The target was a putative phage transglycosylase from Clostridium, possibly a single domain of it.

Target sequence: MVSCNKCNKDFEIQIKTKYYYGIEVQYFICPHCNEKYTYAVIDDYIREKRKELNNIKEKIKQCTKEKQVNKLINEQRKIIRNMKQYSDDYVKRLELGTQ

Starting nanobody, numbered sequentially along the chain: EVQLQASGGGLVQAGGSLRLSCAASRSLSSFISMGWYRQAPGKQRELVASITVFGVTNYPDSVKGRFAISRDNAENTVYLQMNSLKPEDTAVYYCNTLSRRLREFWGQGTQVTVSS

Predicted starting complex, target first:
């Protein structure tokens, strides 16, 4: 449940996906005023980082030493933070393009 | 609206090189992705290179290591460097862009012919 920034009416988000040759754009539309809002942009950088996170997840499952597990968890957190900033930069550019 | 002018095609011998240019009528910063596609007679149009606003490139295996996409923001131009050309690279090459409003724009094609 979110409020539309343009018309101020509440609605449930329904994520829609459009694929543009190497990019996946996830967005939603306000059903009251048809304003589009970008949720996420995924490119090969993000897809590669997702693979890296999965590899670290598997290493954690096989690791029995707490100090090594904590190191791997910290590595995961850094990657997730960087991915979020990267995706947010795309979303910001798309929102500026609506001007 | 957005105009894209592709150029640089021509006839080249196998093993040779060409550089294609795509001049845009707007700043490249207005696009979230830019790319090159090709279409040979009787075949579907296929991606050969793309580059995002953040510089992330994508290539199919058929051209990976031989083609390189780049951009010059000062000249509003996207380039495709094609090296080690093969006869199967013969096609009409098109540039395209995806705007920040998620609209696609296409240039006219430029013919690339690679002789054996």
């Amino acid at each position: 449940m979110v409020s539309c920034n343009k018309c101020n009416k509440d609605f449930e988000i329904q994520i829609k996906t459009k694929y543009y040759y190497g990019i996946e754009v996830q967005y939603f539309i306000c059903p009251h005023c048809n304003e589009k809002y970008t949720y996420a942009v995924i490119d090969d950088y993000i897809r590669e980082k997702r693979k890296e996170l999965n590899n670290i997840k598997e290493k954690i499952k096989q690791c029995t030493k707490e100090k090594q597990v904590n190191k791997l968890i910290n590595e995961q957190r850094k990657i997730i933070r960087n991915m979020k900033q990267y995706s947010d930069d795309y979303v910001k550019r798309l929102e500026l393009g609506t001007q | 609206e957005v105009q894209l002018q592709a150029s640089g095609g021509g006839l080249v011998q196998a093993g040779g090189s060409l550089r294609l240019s795509c001049a845009a009528s707007r700043s490249l910063s207005s696009f979230i992705s830019m790319g090159w596609y090709r279409q040979a007679p009787g075949k579907q149009r296929e991606l050969v290179a793309s580059i995002t606003v953040f510089g992330v490139t994508n290539y199919p295996d058929s051209v990976k290591g031989r083609f390189a996409i780049s951009r010059d923001n000062a000249e509003n131009t996207v380039y495709l460097q094609m090296n080690s050309l093969k006869p199967e690279d013969t096609a009409v090459y098109y540039c395209n862009t995806l705007s920040r409003r998620l609209r696609e724009f296409w240039g006219q094609g430029t013919q690339v012919t690679v002789s054996s």

All structures and effects on binding reported here came from prediction, not from laboratory measurement.

## Round 1: CDR1 and CDR2

Where S29D+F54L+V56L was made, predicted affinity climbed, and the variant became the incumbent. The starting nanobody could not be placed reliably on the target. Now its Asp29 formed a salt bridge with target Arg93, Leu54 lay against the target's helical Tyr86, Asp89 and Tyr90, and Leu56 met target Asp43 and Tyr45. Charge pairing and nonpolar contact may both have contributed.

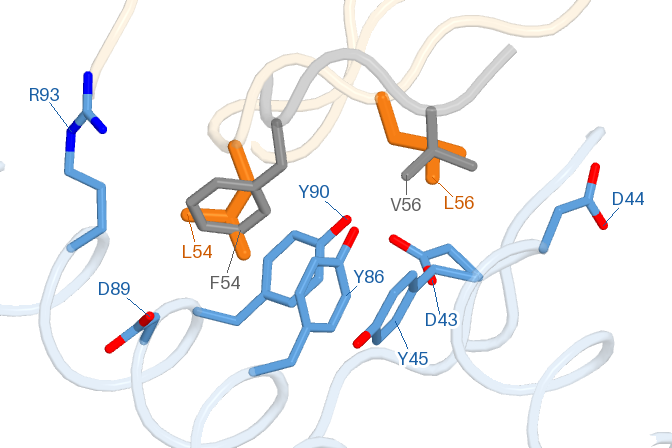
F54L and V56L near target Asp43, Tyr45, Tyr86 and Tyr90, with old side chains gray, new ones orange and target residues blue. These views use one predicted model apiece and draw its polar contacts as dashes; only those that persist from model to model count as bonds in the text.

## Round 2: CDR2 and CDR3

L54F+T97F+R100H weakened predicted affinity and was discarded. In the incumbent, Leu54 rested on the target helix, Thr97 grazed target Tyr20, and Arg100 made a backbone hydrogen bond with target Thr38. With three ring-bearing replacements, no dependable binding mode emerged, and the cause could not be assigned.

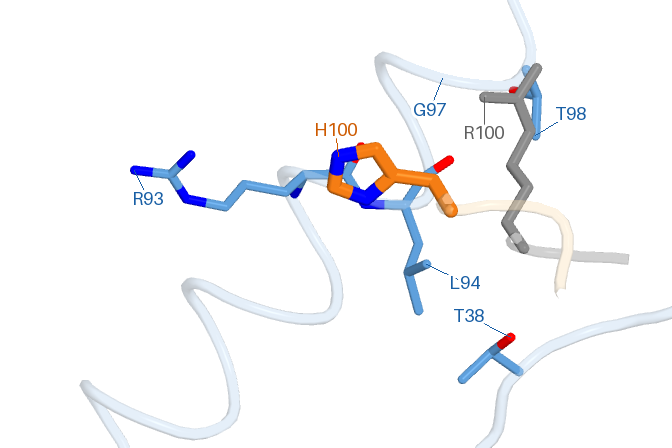
R100H near target Thr38, Leu94 and Thr98.

## Round 3: CDR3

The sequence containing L102F+E104V was predicted to bind more loosely and was dropped. Binder Leu102 had contacted Lys18, Val25 and Tyr27 on the target's strands, and Glu104 had touched target Tyr20. The variant's placement was uncertain, perhaps through added bulk or lost charge.

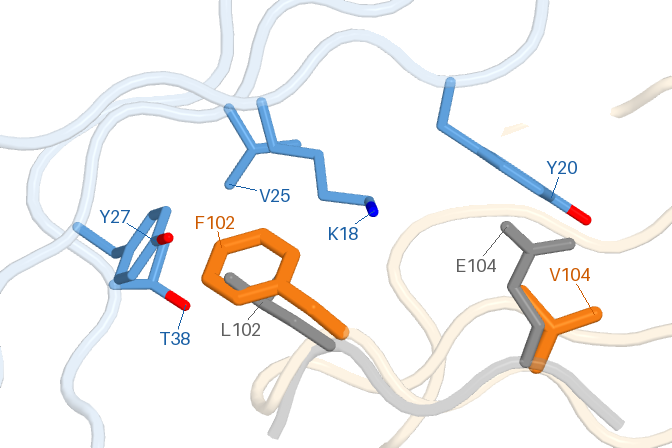
L102F and E104V near target Lys18, Tyr20, Val25 and Tyr27.

## Round 4: CDR1 and CDR2

The D29G+T52V+L56F variant's modelled grip was far looser, and the incumbent stood. Glycine removed the salt bridge to target Arg93, valine lacked the hydroxyl with which Thr52 could hydrogen-bond to target Tyr90, and phenylalanine enlarged the residue facing target Asp43 and Tyr45. Any of these might explain why the complex was no longer well defined.

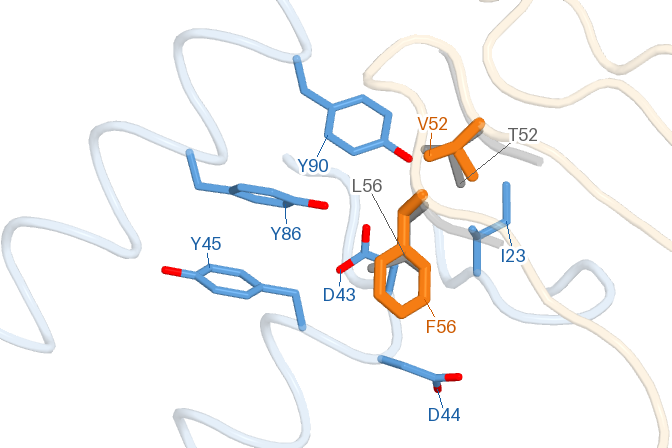
L56F and T52V near target Asp43, Tyr45 and Tyr90.

## Round 5: Position 102

With L102I, predicted recognition of the target improved, giving a new incumbent. Isoleucine kept leucine's contacts with target Lys18 and Tyr27 but exchanged Val25 for Lys36. Elsewhere, binder Glu104 gained a salt bridge with target Lys18, and binder Asn58 reached target Tyr21. The two side chains are isomers, so branching nearer the backbone probably seated CDR3 better against the strands.

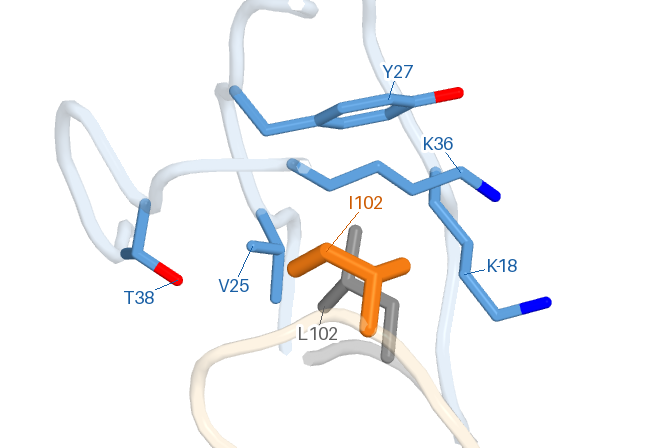
L102I near target Lys18, Val25, Tyr27 and Lys36.

## Round 6: CDR2 and CDR3

L54H+L56V+R100Y amounted to a large downgrade in predicted binding and was rejected. It put a polar ring against the target helix and shortened the side chain beside target Asp43 and Tyr45. It also replaced Arg100, which had hydrogen-bonded to target Thr38 and the backbone of Leu94. The model found no convincing arrangement in which to separate these effects.

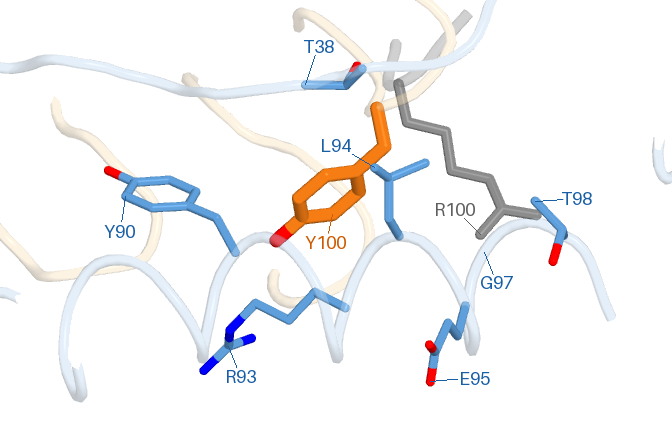
R100Y near target Thr38, Leu94 and Thr98.

## Round 7: CDR3

Where L98I+I102T was made, predicted affinity fell sharply, and neither substitution was kept. Binder Leu98 had lain against target Lys18 and Tyr20, and Ile102 against Lys18, Tyr27 and Lys36. The variant could not be positioned reliably. Threonine retains isoleucine's branching but offers less nonpolar surface, which may have mattered, as may the altered shape at 98.

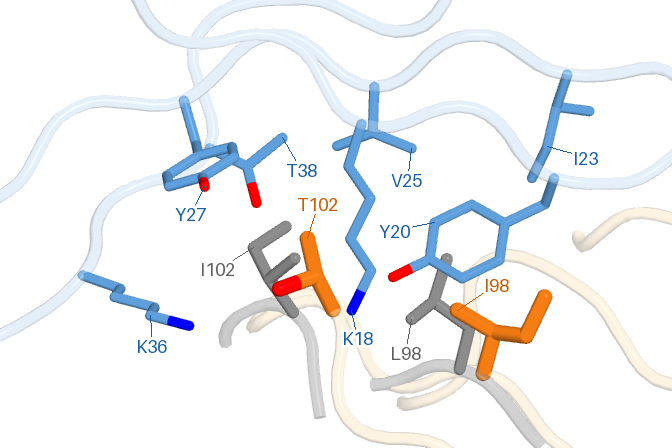
I102T and L98I near target Lys18, Tyr20, Tyr27 and Lys36.

## Round 8: Position 54

L54F alone greatly weakened predicted affinity and was discarded. Leucine had fitted against target Tyr86, Asp89 and Tyr90, whereas phenylalanine left the binding mode unresolved. Despite the neighbouring tyrosines, this site apparently suited leucine's shape better than a larger, rigid ring. The result suggested that F54L had contributed to the gain in round 1.

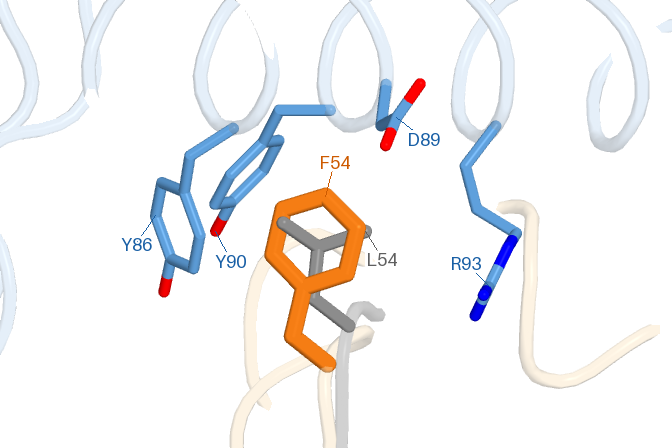
L54F near target Tyr86, Asp89, Tyr90 and Arg93.

## Round 9: CDR1 and CDR3

The sequence containing S30D+L98P was predicted to bind far more loosely and was set aside. Binder Ser30 had only brushed target Leu94, while Leu98 had engaged Lys18 and Tyr20. No trustworthy complex resulted. Proline, which restricts the backbone and removes its amide hydrogen, was a plausible but unproven cause.

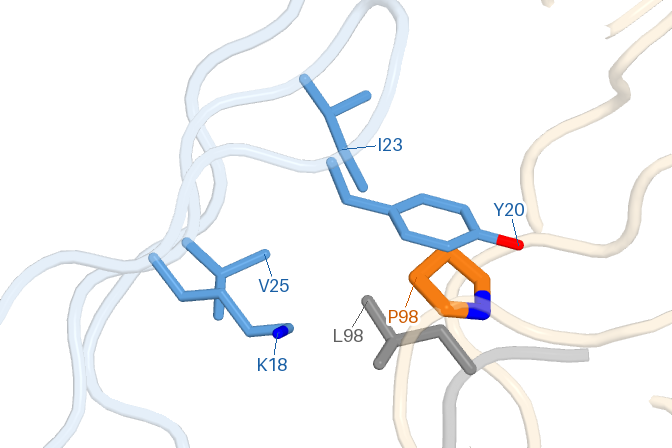
L98P, overlaid on the earlier design's pose, near target Lys18 and Tyr20.

## Round 10: CDR2 and CDR3

The L54I+N96E+I102T variant's modelled grip was much looser, leaving the incumbent in place. Binder Asn96 had hydrogen-bonded to target Tyr20, and glutamate brought extra length and charge there. The other substitutions reshaped the contact with the Tyr86–Tyr90 helix and made the residue beside target Tyr27 more polar. The variant's orientation was indeterminate, and no single cause stood out.

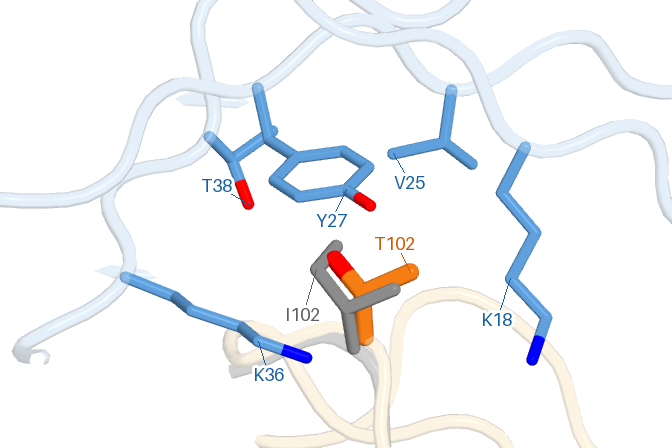
I102T near target Lys18, Tyr27 and Lys36.

## Round 11: CDR1 and CDR3

With D29S+S33N+E104L, predicted recognition deteriorated markedly, and the variant was dropped. It removed the acids at 29, beside target Arg93, and at 104, paired with target Lys18, while enlarging Ser33 against target Tyr20. Poorer charge complementarity may explain why no clear binding mode remained.

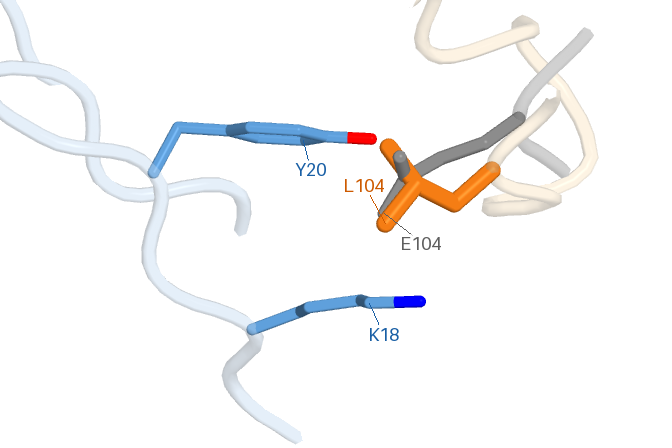
E104L near target Lys18 and Tyr20.

## Round 12: CDR1

S30E+G35W proved a large upgrade in predicted binding and became the incumbent. Glu30, like serine, made only glancing contact with target Leu94. Gly35 had made no consistent contact, but Trp35 lay against target Tyr20 and Ile23 and hydrogen-bonded to the backbone of Tyr21. An indole provides both a broad nonpolar face and a donor, making tryptophan the likelier contributor, although it was not tested alone.

The wider interface also shifted. Binder Ile32 reached target Thr38, while Arg100 gained a backbone-to-backbone hydrogen bond with Thr38 and contact with target Leu96. Binder Ser33, Leu56 and Asn58 lost contact with target Tyr20, Tyr45 and Tyr21, respectively.

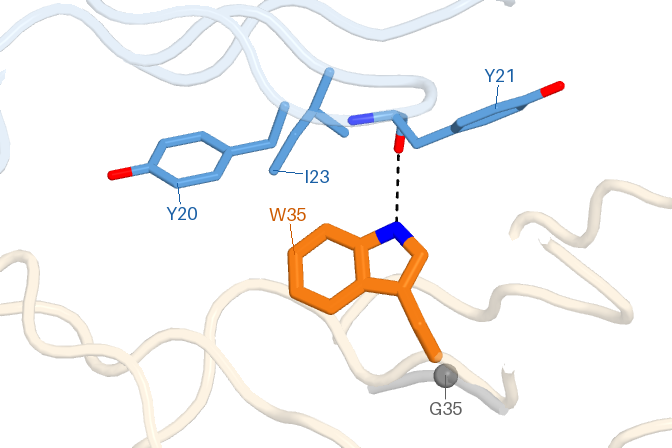
G35W near target Tyr20, Tyr21 and Ile23.

## Round 13: CDR1 and CDR3

Where W35F+L98P+E104D was made, predicted affinity dropped steeply, and the incumbent was retained. All three original residues had touched target Tyr20. Phenylalanine lacked the indole donor for the target's Tyr21 backbone, proline constrained the loop, and aspartate shortened the reach at 104. The binder's placement became unreliable, possibly through their combined effect.

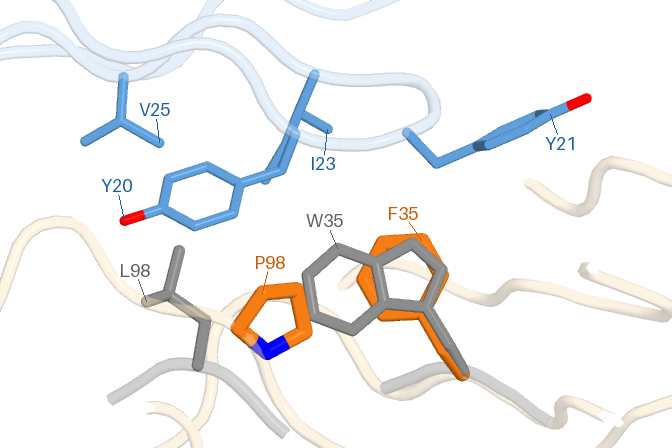
W35F and L98P, overlaid on the earlier design's pose, near target Tyr20, Tyr21 and Ile23.

## Round 14: CDR1 and CDR2

I32L+L56T greatly weakened predicted affinity and was rejected, although a defined complex persisted. Leu32 kept target Val25, Thr38 and Val41 but lost Leu94. Thr56 gave up target Asp44 while forming hydrogen bonds with Asp43 and Tyr86. Binder Asn58 regained target Tyr21, but Val53 lost target Leu94 and Arg100 lost target Leu96. The new hydrogen bonds apparently did not compensate for the thinner nonpolar contact around Leu94.

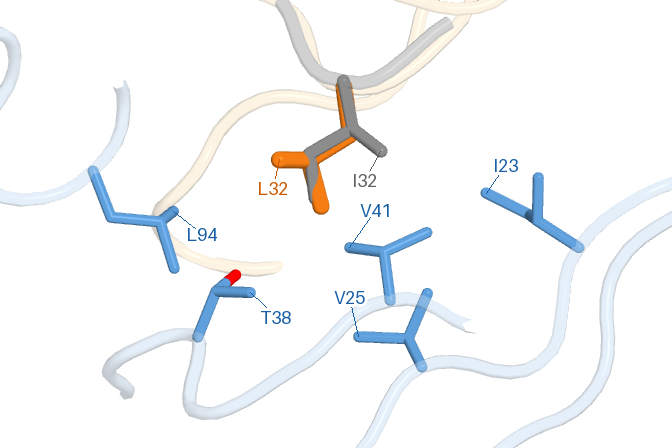
I32L near target Val25, Thr38, Val41 and Leu94.

## Round 15: CDR3

The sequence containing L98F+R100A was predicted to bind much more loosely and was discarded. Phenylalanine added bulk where Leu98 had met target Tyr20. Alanine could in principle preserve Arg100's main-chain bonding to target Thr38, but lacked its reach toward target Leu94 and Leu96. Neither explanation could be checked, because the complex was poorly defined.

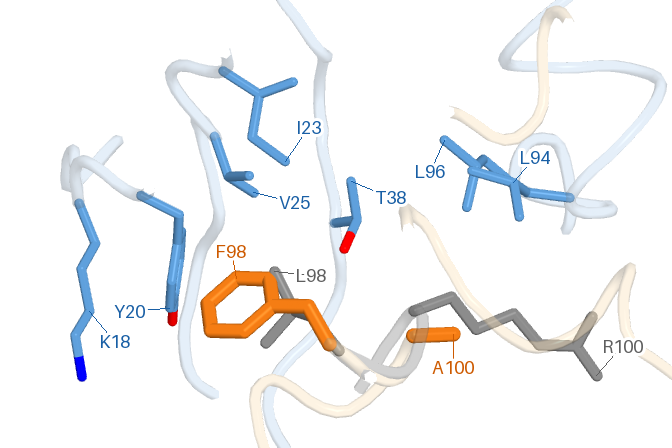
R100A and L98F, overlaid on the earlier design's pose, near target Tyr20, Thr38, Leu94 and Leu96.

## Round 16: CDR2 and CDR3

The V53I+L98W variant's modelled grip was far looser, and it was not adopted. Binder Val53 had nestled against target Tyr90, Arg93 and Leu94, and Leu98 against Tyr20. Both replacements were larger, so crowding may explain the absence of a credible binding mode.

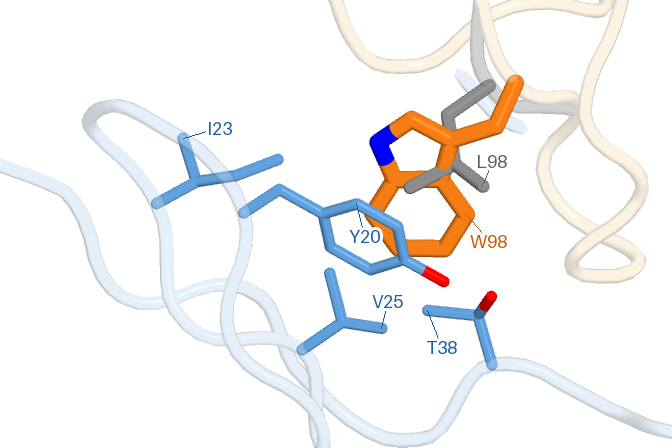
L98W near target Tyr20, Ile23 and Val25.

## What the predictions favored

The best design came from round 12 and carried S29D+S30E+G35W+F54L+V56L+L102I. It had a confidently modelled interface and was predicted to bind far better than the starting nanobody.

Final sequence: EVQLQASGGGLVQAGGSLRLSCAASRSLDEFISMWWYRQAPGKQRELVASITVLGLTNYPDSVKGRFAISRDNAENTVYLQMNSLKPEDTAVYYCNTLSRRIREFWGQGTQVTVSS

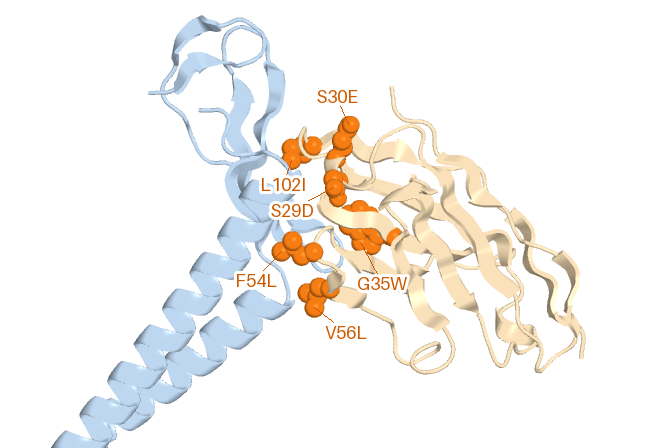
The final complex, with the target pale blue, the binder pale orange and side chains that differ from the start as orange spheres.

On the target's strands and adjoining loop, the predictions favored binder Trp35 against Tyr20 and Ile23, with a hydrogen bond to the Tyr21 backbone. Binder Leu98 also covered Tyr20, and Ile102 lay against Tyr27, Lys36 and Thr38. Against the target helix, they favored the aliphatic Val53 and Leu54 and a hydroxyl at 52 for Tyr90. Binder Ile32 spanned the two surfaces, while Leu56 met target Asp43 and Asp44. Polar anchors completed the interface: binder Asp29 paired with target Arg93, binder Arg101 paired with target Glu35, and binder Arg100 bonded to target Thr38 and Leu94.

Only two preferences were isolated: leucine over phenylalanine at 54, and isoleucine over leucine at 102. More tentatively, combined substitutions argued against replacing Leu98, putting threonine or phenylalanine at 102, removing Asp29 or Arg100, and giving up nonpolar contact around target Leu94.